# Nanobody designs against the lactococcin A immunity protein

The target was the lactococcin A immunity protein from Ligilactobacillus acidipiscis.

Target sequence: MKRNKAAEDIAKDINSLLQDAITEDERTLLIAAKRRLDKKEYLPKIVGGLKGDLTPLATGRKLSPQVSKFYLKLLNSKYSDKGLGRGLFAVWGNSF

Starting nanobody, numbered sequentially along the chain: EVQLVESGGGLVQAGGSLRLSCVASGITSDLDYLAWYRQPPGNERDWVATIYEDDKYYADSVKGRFTVSRDNAKNTLYLQMNSLEPEDTATYYCWDGPRKIWGQGTLVTVSS

Computed backbone of the complex, before any changes:
């Protein structure tokens, strides 16, 4: 439910954006992210890469309105490695 | 390197049909994201349709009239255009998204 649900939410958003007349640059970046989602790559890495790719377009005011809204959603901490950055005492239980 | 060559354009009456082909040659691995664009005379290039693996996306102006498809054995992308209107008159381009490569285009003229 947790990571699988987040991956499904992002994939649904990407598919919706791909139905719109977004720019060529936006479309290429979203397809690249979709490919990585389809390969079941580690979701925080996919989101981090996508945020990194979209940021130059955002700062340059080159994002379409719908992609801008999606970009702001990706900034939510629940998708970051920081949101996954548990001090892993489960590993501790094996080591001590 | 990939090269894209479009064909199948021509003069057609309004209400008619036409099938465009885009043949990819060269290093053709990973041709899973291809698209059709068109440039009407004197206007900017507009998105028409995209195919990514089995997923297909269409501009609102062509939904229900145009169908994109692919034959992987032939490295060929197709655009079936039905119920053509004069507003569909344009040079049609094939686009390889990952490599950012355009074909040379094929002209479609729809007369009333």
């Amino acid at each position: 439910m947790k990571r699988n649900k987040a991956a499904e939410d992002i994939a649904k958003d990407i598919n919706s954006l791909l139905q719109d007349a977004i720019t060529e640059d936006e479309r290429t970046l979203l397809i690249a992210a979709k490919r990585r989602l389809d390969k079941k790559e580690y979701l925080p890495k996919i989101v981090g890469g996508l945020k990194g790719d979209l940021t130059p377009l955002a700062t340059g005011r080159k994002l379409s309105p719908q992609v801008s809204k999606f970009y702001l959603k990706l900034l939510n901490s629940k998708y970051s490695d920081k949101g996954l950055g548990r001090g892993l005492f489960a590993v501790w239980g094996n080591s001590f | 390197e990939v090269q894209l060559v479009e064909s199948g354009g021509g003069l057609v009456q309004a209400g008619g049909s036409l099938r465009l082909s885009c043949v990819a040659s060269g290093i053709t691995s990973d041709l899973d994201y291809l698209a059709w664009y068109r440039q009407p005379p004197g206007n900017e290039r507009d998105w028409v349709a995209t195919i990514y693996e089995d997923d297909k996306y269409y501009a609102d102006s062509v939904k229900g009239r145009f169908t994109v498809s692919r034959d992987n054995a032939k490295n060929t992308l197709y655009l079936q255009m039905n119920s053509l209107e004069p507003e569909d008159t344009a040079t049609y381009y094939c686009w390889d998204g990952p490599r950012k490569i355009w074909g040379q285009g094929t002209l479609v003229t729809v007369s009333s």

Every structure and every effect on binding described here came from computation, and none was measured in an experiment.

## CDR1 and CDR2 against the target helices

The first design carried Y33Q in the nanobody's CDR1, where the tyrosine lay against target residues R27, T28 and I31. The replacement was predicted to impair binding. The complex could not be modelled with confidence, possibly because the starting arrangement relied on the broad ring to cover those side chains.

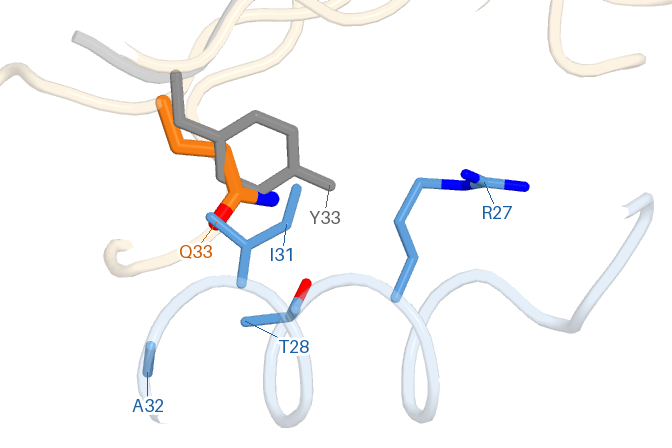
Y33Q beside target R27, T28, I31 and A32, with the old side chain in gray, the new one in orange and the target's residues in blue. These views use one predicted model apiece and draw its polar contacts as dashes; only those that persist from model to model count as bonds in the text.

A59H put a histidine at a CDR2 position whose alanine had no consistent contact with the target. This design ranked lower than the parent sequence. It had no reliable pose, and the contacts offered no explanation for the loss.

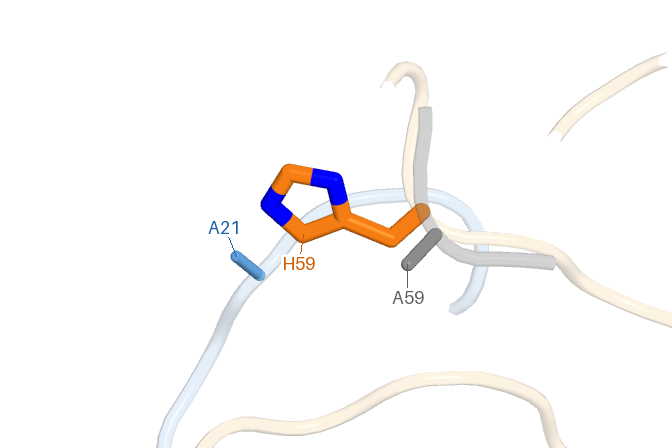
A59H, shown with target A21.

In CDR2, T50 only grazed target R27, and the next design replaced it with proline. The predicted effect of T50P was negative, and the nanobody's placement became uncertain. Proline lacks a backbone amide hydrogen and restricts the chain, so it may have disturbed the strand leading into the loop.

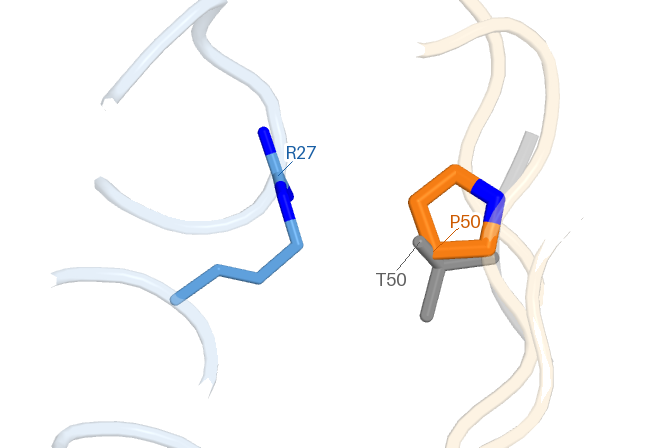
T50P near target R27, with the variant laid onto the earlier design's pose.

Y33A cut the tyrosine covering target R27, T28 and I31 back to a methyl group. It ranked lower and gave no dependable model of the complex. Alanine was presumably too short to fill the space over that patch.

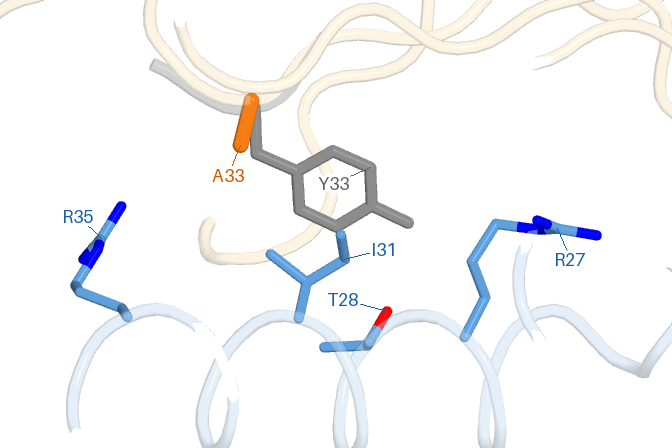
Y33A with target R27, T28, I31 and R35, the variant superposed on the earlier design's pose.

E53V replaced a CDR2 glutamate that sat close to another negative charge, target D38. This was predicted to improve binding. The valine made no persistent contact of its own, so the gain probably came from relieving the repulsion between two carboxylates. The E53V design became the parent sequence.

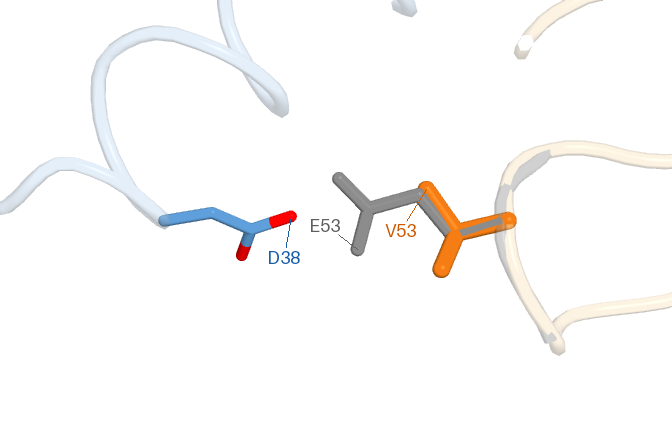
E53V and target D38.

## The surface around target I31 and R35

One design combined Y33V and Y52F. In the new parent sequence, Y33 rested on target T28 and I31, while Y52 in CDR2 lay along I31, K34 and R35 and hydrogen-bonded to D38. The pair ranked far lower, with no trustworthy pose. Valine shortened the reach of position 33 and phenylalanine removed the hydroxyl that bonded to D38, but their shares of the loss could not be separated.

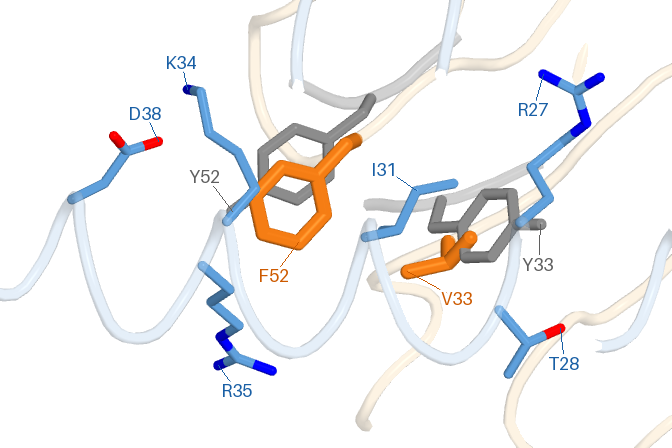
Y52F and Y33V among target R27, T28, I31, K34, R35 and D38.

Y33Q was then made alongside V53, again replacing the ring that touched target T28 and I31. The predicted effect was strongly negative. The binding mode was once more unresolved, which suggested that removing the charge at 53 had not made the ring dispensable.

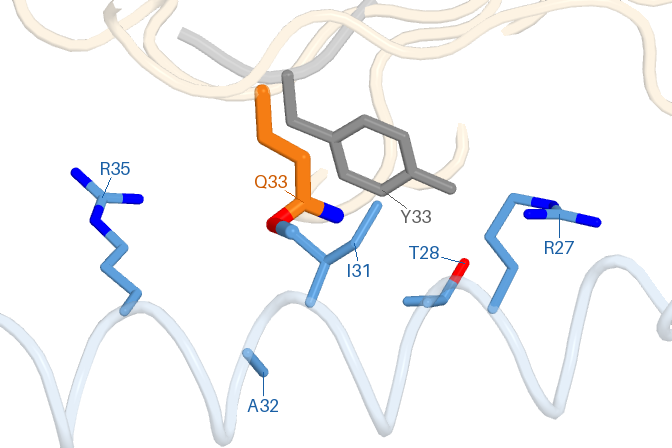
Y33Q with target R27, T28, I31, A32 and R35.

With Y52A, the nanobody gave up both the ring against target I31, K34 and R35 and the hydrogen bond to D38. Binding was predicted to be greatly impaired, and no convincing complex emerged. A tyrosine can cover the aliphatic stems of lysine and arginine while offering a polar tip, and alanine could do neither.

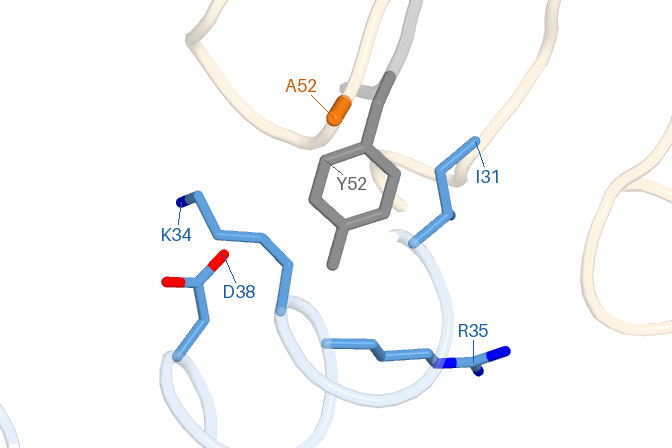
Y52A facing target I31, K34, R35 and D38.

D32G removed the CDR1 aspartate that formed a salt bridge with target R35. The design ranked lower and could not be placed securely. The likely cost was leaving the arginine without its acidic partner, although glycine may also have loosened the loop.

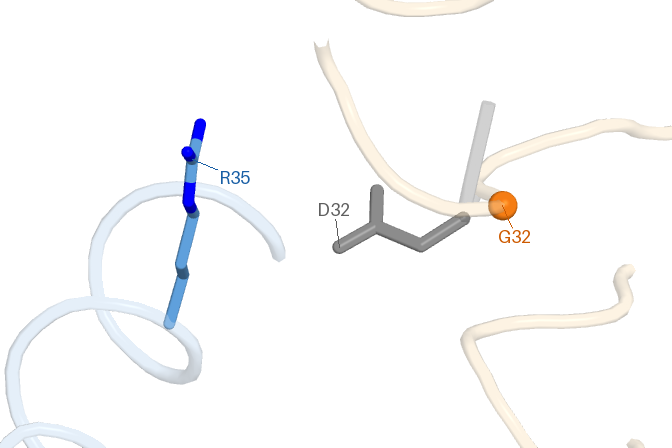
D32G next to target R35.

Y52W put a larger aromatic group in place of the tyrosine that spanned target I31, K34 and R35 and reached D38. Its predicted effect was large and negative, and the pose was poorly defined. Together with the alanine result, this suggested that the site needed the particular shape and hydroxyl of tyrosine, and that extra aromatic surface was no substitute.

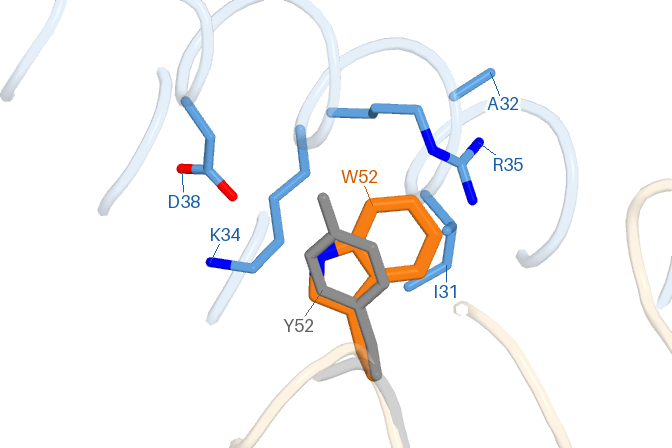
Y52W with target I31, A32, K34, R35 and D38, the variant overlaid on the earlier design's pose.

## CDR3 and the neighbouring loops

At the base of CDR3, W95 made only slight contact with target T28. The replacement W95N was predicted to impair binding. The asparagine had no lasting contact, and nanobody Y33 also lost touch with T28, while framework R45 gained a salt bridge to target E24. The tryptophan may therefore have supported its neighbours in a way the new ion pair could not make up for.

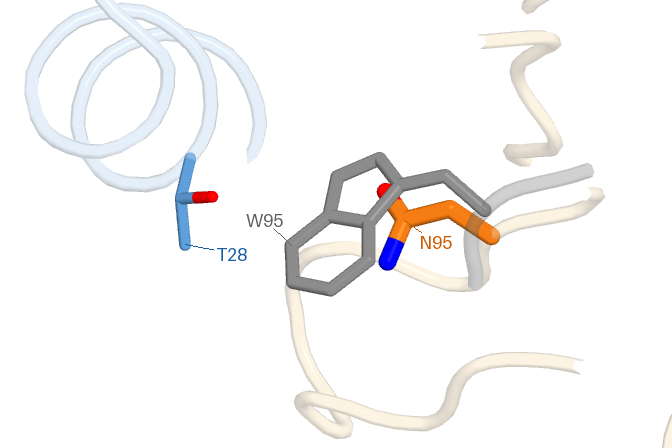
W95N and target T28.

Y33R placed a long, positively charged side chain where the tyrosine met target T28 and I31. It ranked far below the parent sequence, and the model did not settle on a pose. With R27 and R35 on the same stretch of the target, another positive charge was probably unwelcome.

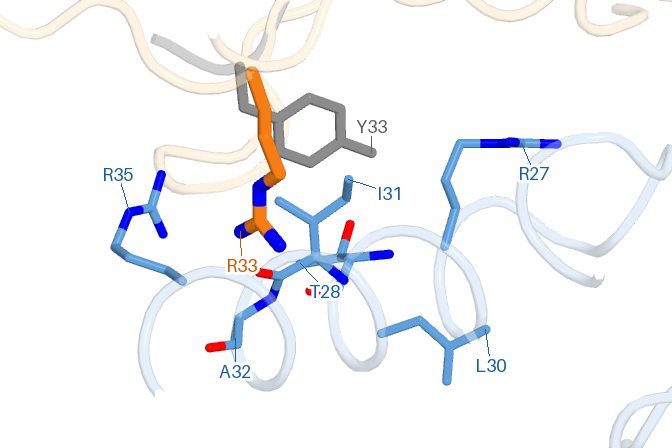
Y33R with target R27, T28, L30, I31, A32 and R35, the variant laid onto the earlier design's pose.

P98 in CDR3 just brushed target R35, and P98T exchanged it for a small polar residue. The predicted effect was strongly negative, with no credible placement of the nanobody. So light a contact did not explain the size of the loss. Threonine may have given up proline's hold on the loop shape without adding anything in return.

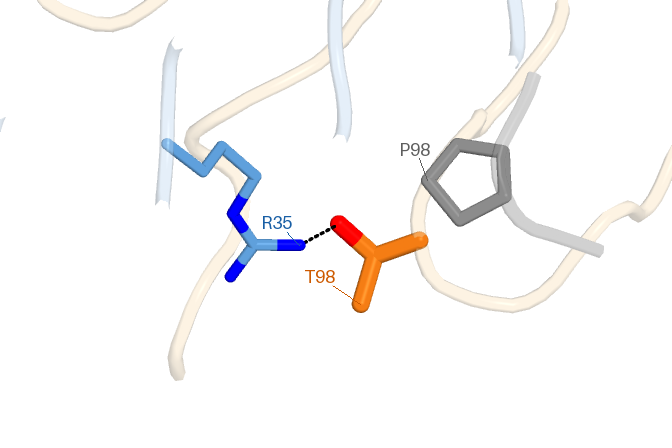
P98T beside target R35.

D55L substituted leucine for the CDR2 aspartate paired with target K34. This design ranked much lower, and its binding mode was uncertain. Leucine could not form the salt bridge, and a nonpolar group was probably a poor match for this charged part of the target.

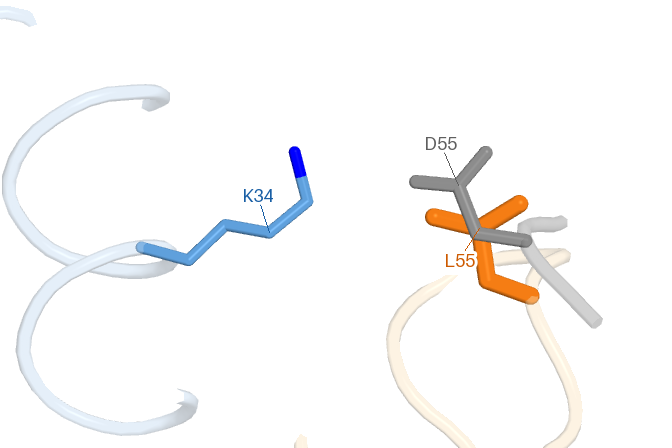
D55L near target K34.

Another design joined Y33Q with Y57L. Y33 covered target T28 and I31, and Y57 in CDR2 hydrogen-bonded to target N15 and leaned against L18 and Q19. Together the replacements were predicted to impair binding severely, and no reliable complex was obtained. Leucine could not keep the bond to N15, but Y33Q alone had already been very costly in this parent sequence, so little could be concluded about position 57.

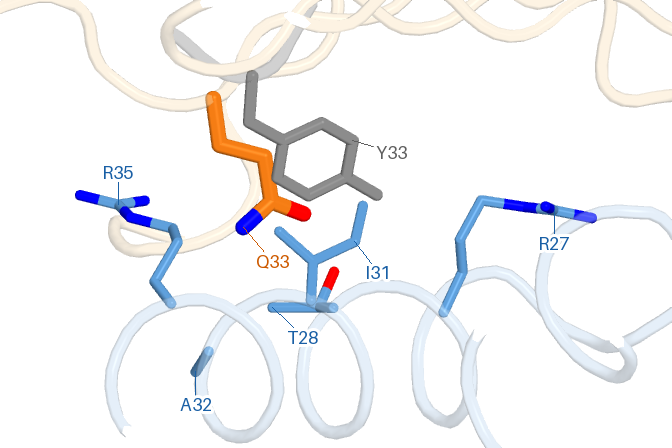
Y33Q with target R27, T28, I31, A32 and R35.

P98Y set an aromatic ring in place of the proline at the edge of target R35. The design ranked lower. Tyrosine can stack against arginine, but the pose was too uncertain to show any such contact. As with threonine, the loop may have lost rigidity without enough compensation.

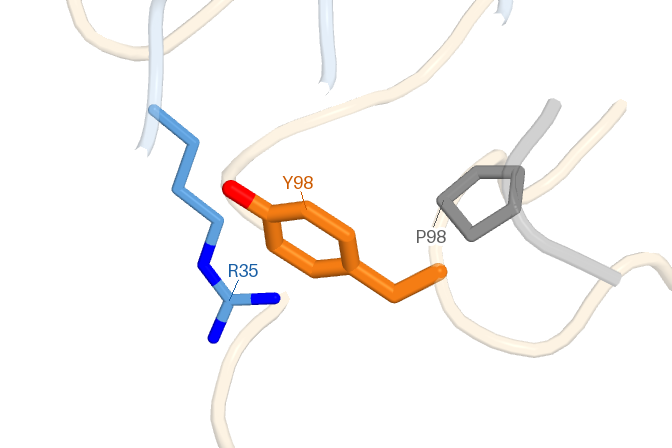
P98Y and target R35.

A59H and P98D were introduced together, replacing an alanine with no regular target contact and the proline that skimmed target R35. The predicted effect was positive. H59 lightly touched target A21, and D98 formed a salt bridge with R35, while nanobody D32 lost its own bridge to that arginine. An acid at 98 plausibly repaid the loss of proline as the neutral side chains had not. Still, P98D was never tested alone and A59H had been tested only in the starting nanobody, so neither could be given the credit. Both were carried forward with V53 in the new parent sequence.

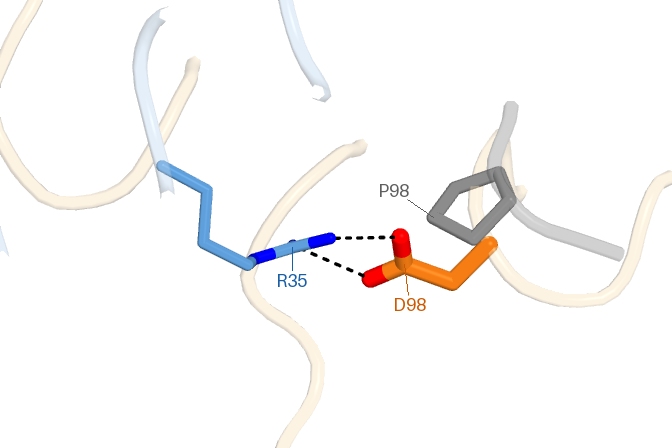
P98D with target R35.

## Position 33 over target T28 and I31

Y33W enlarged the ring on target T28 and I31, and the same design carried Y58N, at a CDR2 tyrosine in marginal contact with target Q19. The combination was predicted to impair binding. W33 kept both contacts and reached target A32, N58 had no stable contact, and the nanobody shifted. Its D32 lay against target R35 and regained the salt bridge, and framework Y37 gained a hydrogen bond to target E24. However, nanobody W47 left target A21, D55 lost its bridge to K34, and Y57 lost its bond to N15. Those losses may have outweighed the gains, though the shift could not be assigned to either replacement.

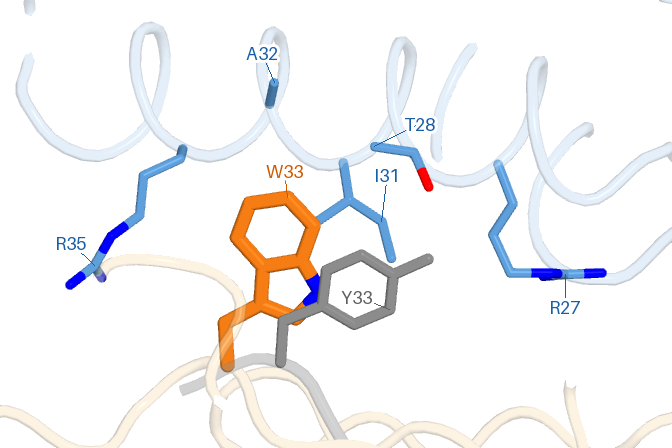
Y33W against target R27, T28, I31, A32 and R35.

Y33Q was also made in the parent sequence carrying V53, H59 and D98, where the tyrosine still sat on target T28 and I31. This design ranked far higher. Q33 kept both contacts and added a hydrogen bond to the backbone of T28, and the nanobody moved to a new pose. Its T50 came against target I31, Y52 against A32 and V53 against R35. In exchange, W47 left target A21, and both Y52 and D55 let go of K34.

The slimmer glutamine probably let CDR2 settle differently on the helix, while its amide anchored CDR1. The same replacement had ranked far lower when V53 was the only other change, so its benefit depended on H59, D98 or both. The contacts did not reveal how.

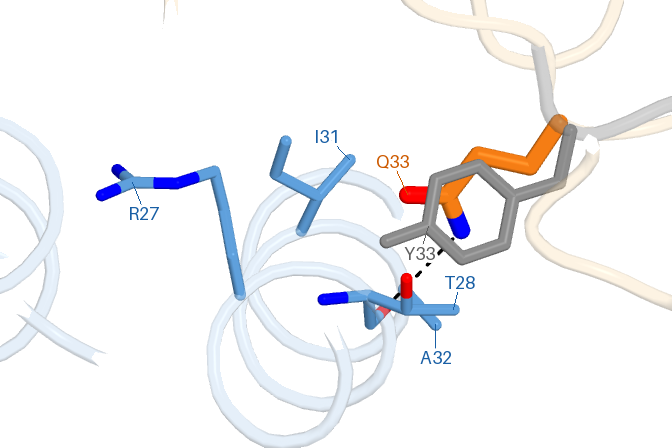
Y33Q with target R27, T28, I31 and A32, the old binder laid onto the new pose.

## The interface as a whole

That design, with Y33Q, E53V, A59H and P98D, was the best of the run. It ranked far higher than the starting nanobody, and its interface was predicted with confidence.

Final sequence: EVQLVESGGGLVQAGGSLRLSCVASGITSDLDQLAWYRQPPGNERDWVATIYVDDKYYHDSVKGRFTVSRDNAKNTLYLQMNSLEPEDTATYYCWDGDRKIWGQGTLVTVSS

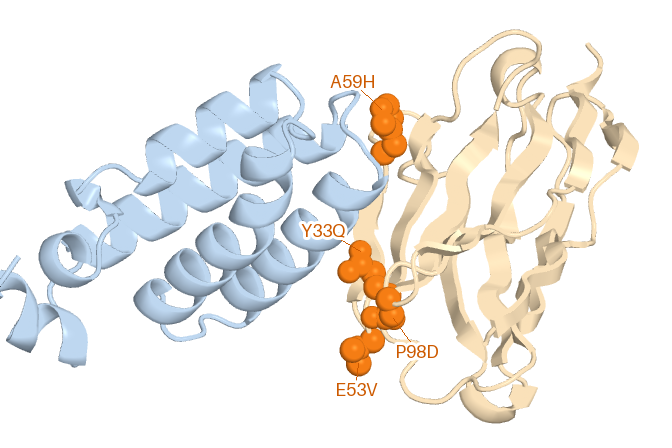
The whole final complex, with the target in pale blue, the nanobody in pale orange and the side chains that differ from the start as orange spheres.

The predictions favored a binder that covered target I31 with aromatic and small neutral side chains. In the final model, nanobody Q33, W47, T50, Y52 and Y57 all converged on it, and W47 also reached target L18 and R27. Target T28 accommodated polar partners, hydrogen-bonding through its backbone to Q33 and also bonding to W95. At one edge, nanobody Y37, W95 and W102 lay against target E24, and K100 against D25. Target Q19 was held by backbone hydrogen bonds involving nanobody Y58 and D60.

Around target R35, the predictions favored acidic partners, although their identity changed with the pose. D32 filled that role first and D98 later. In the final model D54 and D55 did so, with D55 also pairing with target K39, while neither D98 nor H59 showed a steady contact. Position 53 did better with neutral valine than with a glutamate beside target D38.

The predictions also favored keeping tyrosine at 52, tryptophan at 95 and aspartate at 55. They went against proline at 50, glycine at 32, alanine or arginine at 33, and threonine or tyrosine at 98. At position 33 the preferred side chain depended on the rest of the nanobody: tyrosine in the earlier designs, and glutamine once H59 and D98 were in place.